# Recognition of a ring hydroxylating beta subunit by a minibinder

The target was a ring hydroxylating beta subunit, the small subunit of a type of bacterial enzyme that oxidizes aromatic rings.

Target sequence: MNINLNLLNEVTAFIWAEADMLDHSEYNEWLDLWNEQGKYIIPIDPKLTDYENHLNYAYDDHHMRKLRVERLQNGEAISTAPKANTVRSISRVRVIQDQDNEIVLRCAQNLREFRKENLKHYTADVTYHLVRDQDGLKINRKIINLVNSTDTLAGISYIL

Starting binder, 64 residues: MKNYKKTEGGFVQKDSIPNSVEQLPDGRFIILDRDYKEIANFTEEEFKEFLKENFPELLPYLFR

Predicted starting complex, target first:
């Protein structure tokens, strides 16, 4: 197994920056990490990879990612409840493919969300497809395969 | 791409394309299209019937 440490460091820093943006409500900066055709995907059945033709918890193009951010921001602005606090850890980053300006990587994500005295845990095996353009790395796919956590997630309105 | 119609367990807008599902705080399930517009609103039982007809493979993942 040959490991490209420069590439590993680069992609790890990129996805750590994404995690930090989300945990600090930098949603407009988060939106700018995506290329135009990028897809944010939370499958219900991880074995069904034809996401477009199946029901998912999320399958967001550019337009829908903006709407998701708007829903989250509007809920925070109107709600009398405290804003949710999140901390997500991204670990065991592994580059799976690096070809044709596309980098595929896999990692573990553990997210804790505290809202209204309720603590939720989201554990996922996440696959990213990253592409390079004139502005650097962009997300072309983020596929969040949830591992049956105690806080089962039908109707997830938050960004994972 | 499937067209979804009213079932015994619920109502789905004709010719709408389902994108995602969310569960509401009261336990009901909504289906959203690609513009985040609600195209179906189901009780749990209605949603199970919808899944049996359209996505039977998802029942074990959503209901234990």

The target's site combined an exposed strand from N56 to D60, a hydrophobic patch around I44, L48 and L55, and a helix bearing H63, M64, L67, R68 and R71. The binder met these mainly with its third strand, its second helix and the loop carrying Y36, respectively. All structures and binding outcomes here were computed, and none was measured. Each variant was compared with the parent sequence, meaning the best design up to that point.

## 1. Q23K

Binder Q23, in the third strand, grazed target A154 and G155. The mutation left predicted affinity about unchanged. The lysine rested against target L153, apparently to little advantage, and the parent sequence was kept.

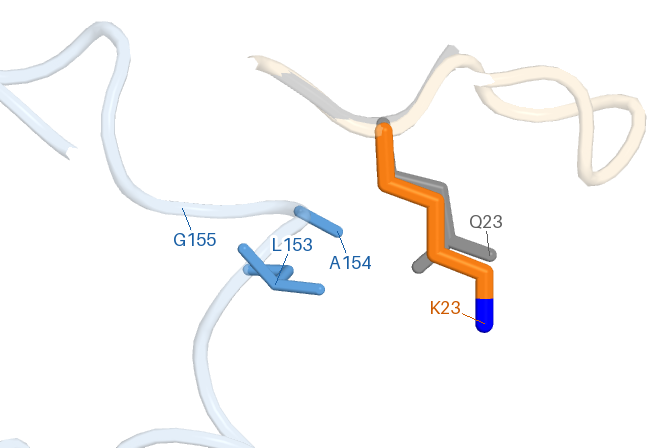
Q23K is shown near target L153, A154 and G155, with the old side chain gray, the new one orange and target residues blue. The close-ups each come from a single predicted structure, whose polar contacts are dashed; the description keeps to bonds found in a majority of the models.

## 2. E8K and S20N

Binder E8 lay in a loop without lasting target contact, while S20, in the third strand, brushed target L55 through A58. Taken together, these mutations were predicted to tighten binding, and both entered the parent sequence. N20 lay against target Y57 and A58 and hydrogen-bonded to D60 and the Y59 backbone. Its longer amide probably reached partners that serine could not, although a contribution from K8, still out of contact, was not excluded.

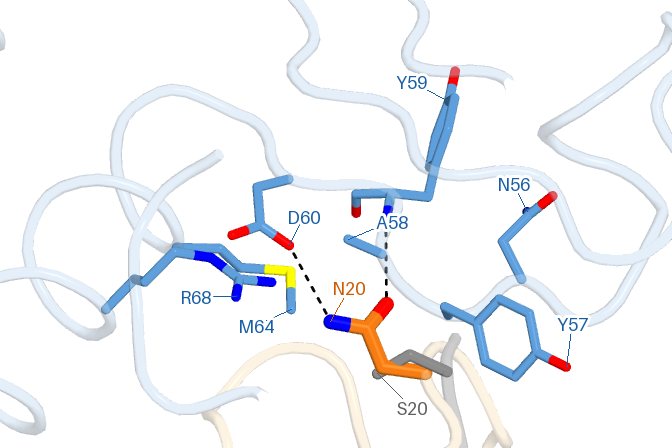
S20N is shown beside the target strand from N56 to D60.

## 3. L32M, F47Y and Y61R

Binder L32, in the fourth strand, grazed target R71, and F47, in the first helix, leaned on target L55. Y61, in the second helix, covered target I44, D45, P46 and T150 and hydrogen-bonded to S149. Applied to this binder, the set was predicted to be neutral and was not retained. M32 reached target I78, but Y47 made only faint contact, R61 kept only target D45, and binder N20 lost its hydrogen bonds. Gains and losses may have cancelled.

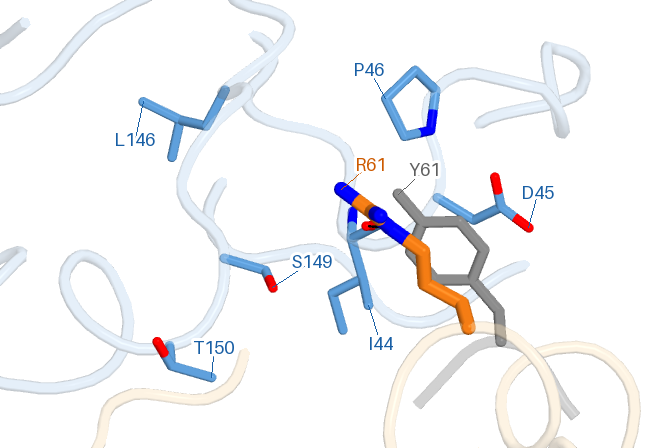
Y61R is shown with target I44, D45, P46, S149 and T150.

## 4. Y61T

This mutation removed the binder ring that spanned target I44 to P46 and T150. The computed result was a binder on par with the parent sequence, which stayed. Threonine still touched target I44 and D45 and hydrogen-bonded to the latter, suggesting that the ring was dispensable.

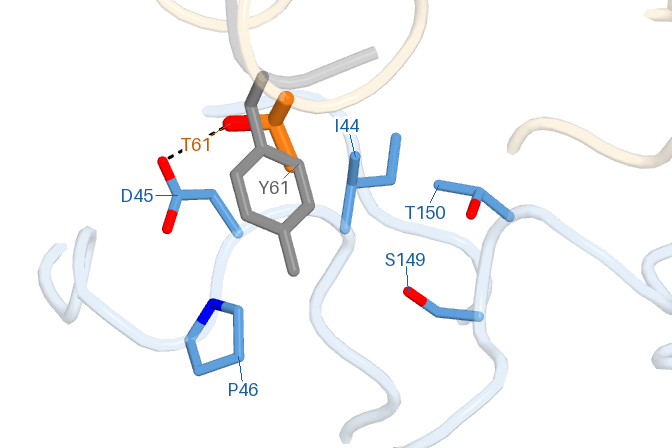
Y61T is shown against target I44, D45, P46, S149 and T150.

## 5. Y61A

The same tyrosine, with its hydrogen bond to target S149, was cut back to a methyl group. This raised predicted affinity, and Y61A was carried forward. Alanine touched only target D45, while binder E22 gained contact with target S157 and binder I31 with target L55. A side chain smaller even than threonine may have let the rest of the interface settle.

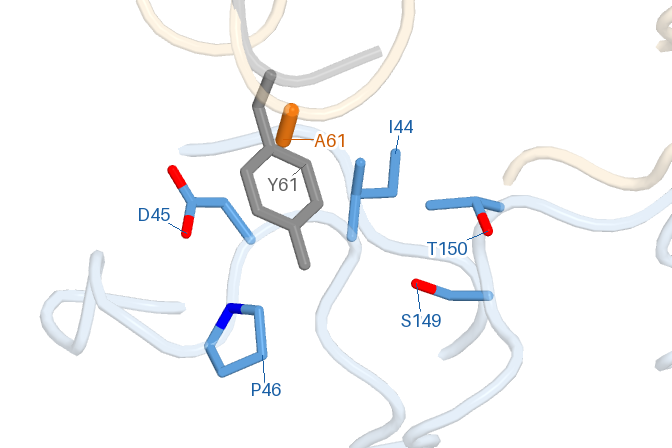
Y61A is shown beside target I44, D45, P46, S149 and T150.

## 6. R34K and L58Y

Binder loop residue R34 rested on target M64, and L58, in the second helix, on target I44 and L55. The variant was expected to bind far less tightly than the parent sequence and was dropped. K34 preserved the M64 contact. Y58 spread to target D45 and L48 and hydrogen-bonded to the L55 backbone, but binder I31 and F47 lost hold of L55. The larger ring may have crowded them out, though it was not tested alone.

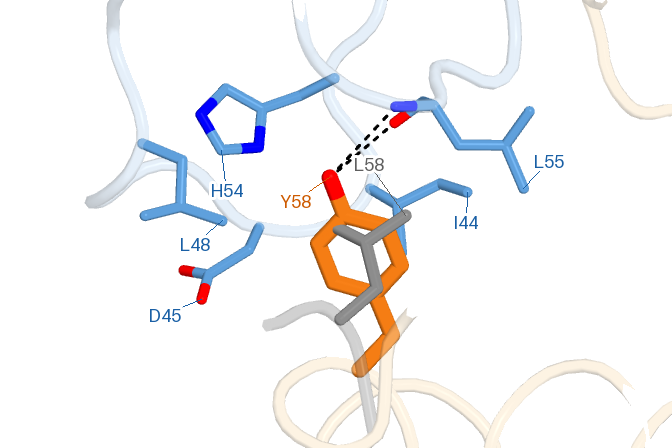
L58Y is shown among target I44, D45, L48, H54 and L55.

## 7. V21R, I31L and F55Y

Binder V21 paired its backbone with target N56 and touched I44, L55 and Y57. Binder I31, in the fourth strand, met target L55, as did loop residue F55, which also reached H54. The combination was predicted to be highly detrimental and was discarded. L31 and Y55 kept their predecessors' contacts. R21 hydrogen-bonded to the target L153 backbone but lost I44 and the N56 pairing, and neighboring N20 lost contacts too. A long, charged side chain had plausibly disturbed the strand.

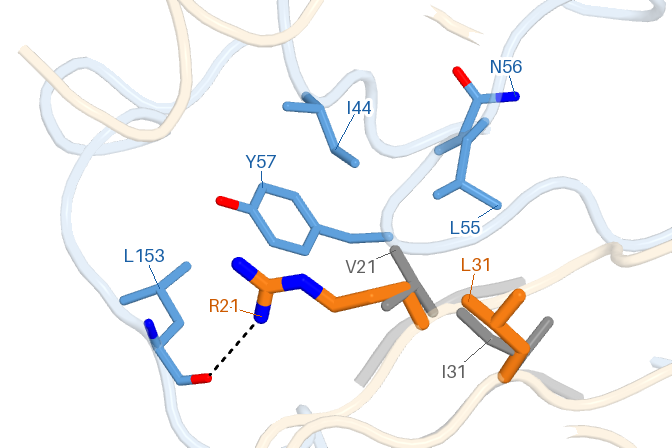
V21R and I31L are shown with target I44, L55, N56, Y57 and L153.

## 8. E22D, F47Y and L58K

Binder E22, in the third strand, formed a salt bridge with target R71; F47 touched target L55, and L58 both I44 and L55. The prediction was for a much poorer binder, so the parent sequence stood. The binder shifted on the target. D22 kept the salt bridge, Y47 made only glancing contacts, and K58 paired with target D45 while approaching the like-charged K47. Charge on the hydrophobic patch was a possible cause, but was not isolated.

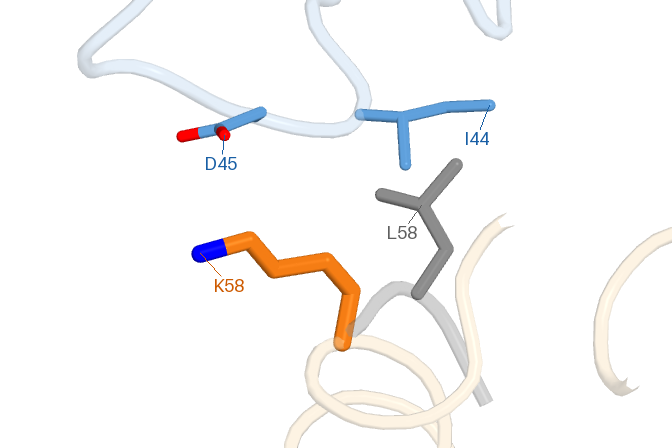
L58K is shown near target I44 and D45, with the old binder laid onto the new pose.

## 9. K5R, K14L and L51I

Binder K5, in the first strand, and K14, in a loop, had no persistent target contact; L51, in the first helix, skimmed target L55. These mutations increased modelled affinity, and all joined the parent sequence. R5 stayed out of contact, and L14 and I51 only brushed target L55. Binder P18 gained target E52 and Y59, while N19 lost its hydrogen bond to the Y59 backbone. The contacts did not clearly explain the gain.

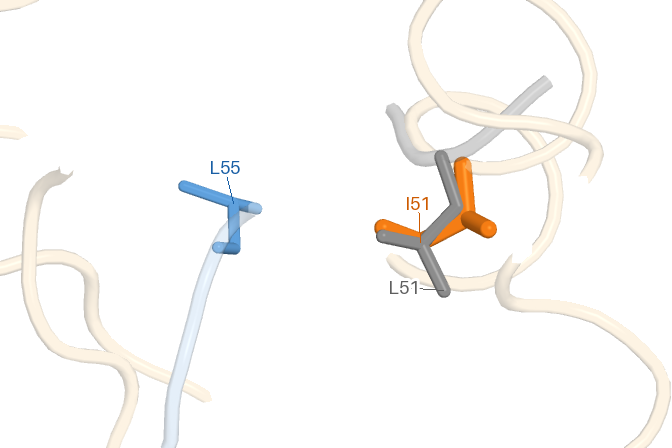
L51I is shown near target L55.

## 10. F55L

Binder F55 rested its ring on target L55. Taken alone, the mutation was predicted to loosen binding, and phenylalanine stayed. The new leucine kept that contact, but binder P18 left target E52 and Y59 as N19 regained its hydrogen bond. The broader ring may have filled this space better.

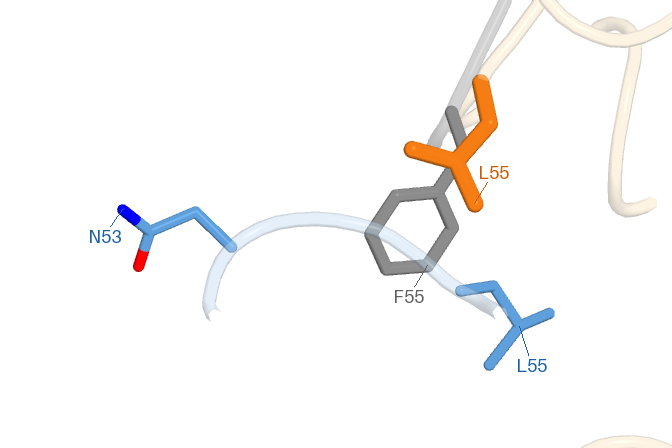
Binder F55L is shown with target N53 and L55.

## 11. D35Y

Binder loop residue D35 hydrogen-bonded to target H63. In this binder, D35Y was predicted to be detrimental and was not kept. Tyrosine merely grazed target H63 and L67, so a compact polar interaction had apparently been traded for bulk with little to grip.

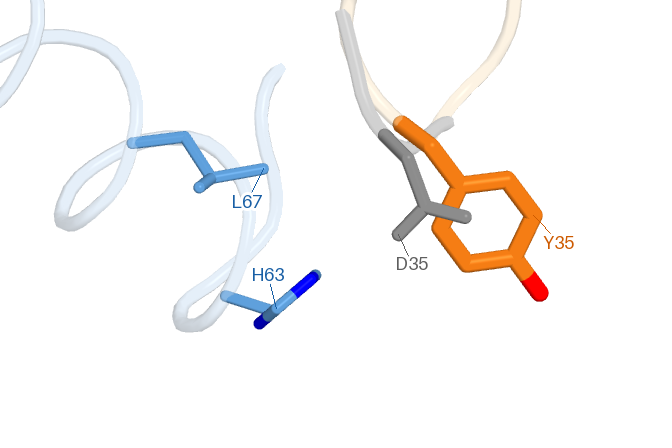
D35Y is shown beside target H63 and L67.

## 12. Y36F

Binder Y36 lay against target M64, L67, R68 and R71 and hydrogen-bonded to D60 and R68. The modelled variant was about level with the parent sequence, which was retained. Phenylalanine lost the hydrogen bonds but kept the ring's contacts, implying that the hydroxyl added little.

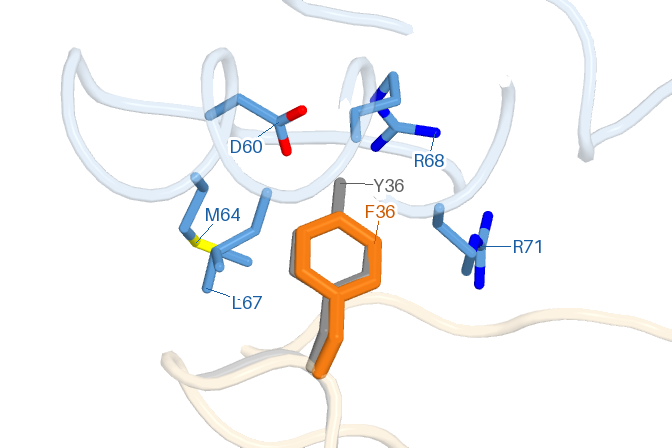
Y36F is shown among target D60, M64, L67, R68 and R71.

## 13. D33N, Y36E and L58R

Binder D33, in the fourth strand, skimmed target M64; Y36 sat on the same target helix, and L58 on target I44 and H54. The mutations sharply lowered predicted affinity and were rejected. No reliable binding arrangement emerged, so new contacts could not be assigned. Placing charges at separate hydrophobic contact points was a plausible cause, though D33N could also have contributed.

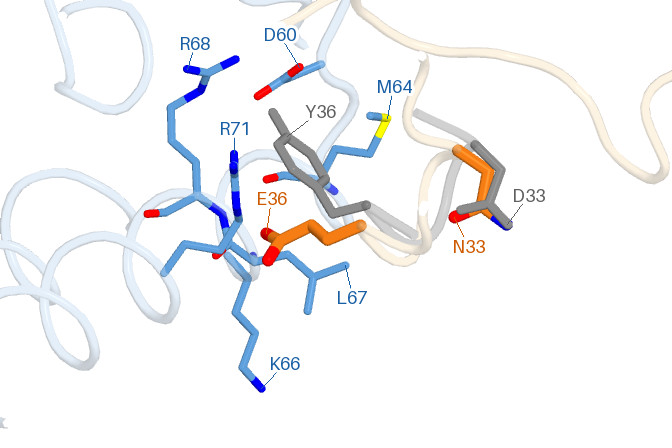
Y36E and D33N are shown near target D60, M64, L67, R68 and R71, with the variant laid onto the earlier design's pose.

## 14. N20H, Y36M and L62Y

Binder N20 hydrogen-bonded to target Y59 and D60, Y36 lay along the target helix, and L62, in the second helix, touched target I44. The variant was expected to bind less tightly than the parent sequence and was set aside. H20 stayed against target Y57 and A58 without the hydrogen bonds, M36 lost target D60 and R68, and Y62 kept I44. Losing the amide or the ring could have mattered, but the effects were not separated.

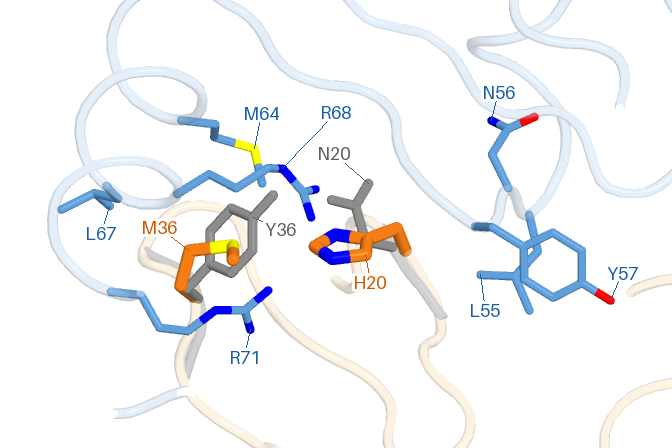
N20H and Y36M are shown with target Y57, M64, L67, R68 and R71.

## 15. P18L and L58K

Binder loop residue P18 met target E52 and Y59, and L58 met target I44 and H54. The pair was predicted to be strongly detrimental and was not adopted. L18 kept proline's partners. K58 exchanged target I44 for L48, while binder E57 lost L48 and its hydrogen bond to H54. Loss of the leucine was again suspect, although removing proline might also have loosened the loop.

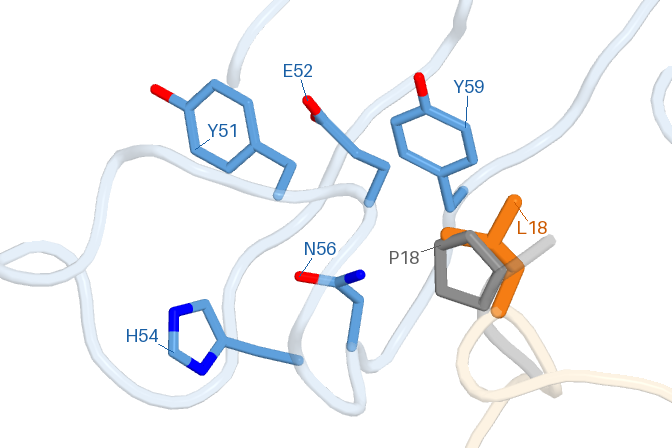
P18L is shown near target Y51, E52, H54, N56 and Y59.

## 16. L62K

Binder L62 made a nonpolar contact with target I44. The computed outcome was a poorer binder, and leucine was kept. Lysine still reached I44, but neighboring binder A61 no longer did. A charged tip probably suited this hydrophobic surface less well.

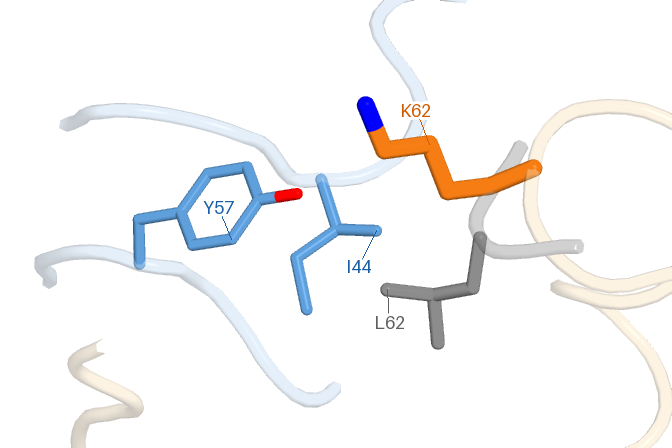
L62K is shown with target I44 and Y57.

## 17. D33E

Binder D33 had only marginal contact with target M64. Lengthening it by a methylene greatly reduced predicted affinity, and the parent sequence stood. Glutamate made the same faint contact, so the interface offered no explanation. Aspartate may have helped shape the adjoining binder loop from R34 to Y36.

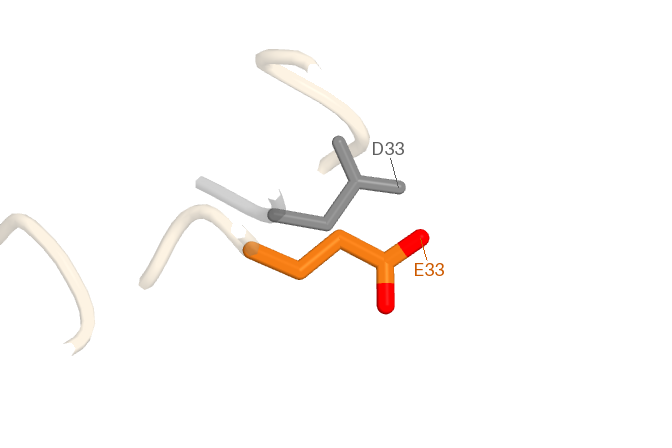
D33E is shown with no target residue close enough to be drawn.

## 18. D35N and E57H

Binder D35 hydrogen-bonded to target H63, while E57, in the second helix, touched target L48 and hydrogen-bonded to H54. Taken together, the mutations were predicted to weaken binding, and neither was kept. N35 preserved its hydrogen bond, whereas H57 only brushed target D45, L48 and H54, and binder R34 lost a salt bridge to target D61. Either mutation could have been responsible.

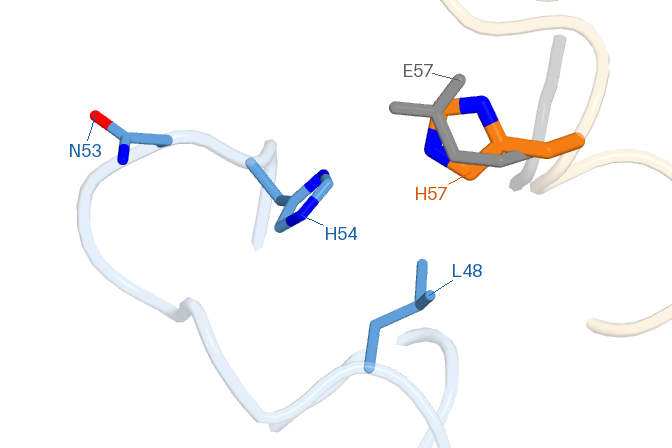
E57H is shown beside target L48, N53 and H54.

## The resulting design and the target's preferences

The best design was variant 9, which carried K5R, E8K, K14L, S20N, L51I and Y61A. It was predicted to bind far better than the starting binder, with a confidently modelled interface.

Final sequence: MKNYRKTKGGFVQLDSIPNNVEQLPDGRFIILDRDYKEIANFTEEEFKEFIKENFPELLPALFR

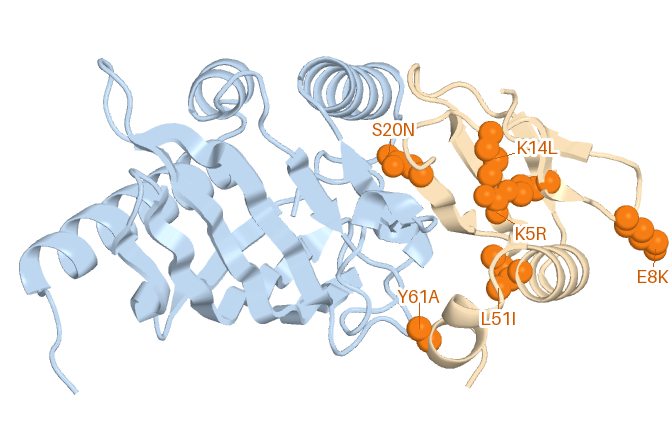
The final complex is shown with the target pale blue, the binder pale orange and side chains that differ from the start as orange spheres.

Along the target strand, the predictions favored an asparagine at binder position 20, hydrogen-bonding to target Y59 and D60, beside a compact, nonpolar V21 paired with target N56. Against the target helix, they favored an aromatic ring at binder position 36, with or without a hydroxyl, and an aspartate at 35 facing target H63. Binder E22 supplied a salt bridge to target R71, though its value was never tested alone.

On the hydrophobic patch around target I44 and L55, the predictions favored binder F55, L58 and L62, with a small alanine at 61 and E57 reaching target H54 at the rim. They disfavored lysine at binder position 62, tyrosine at 35 and, strongly, glutamate in place of D33. Every variant that put a charged or aromatic residue at binder position 58 was predicted to bind far worse, as was the one with arginine at 21, although all of these carried other mutations too.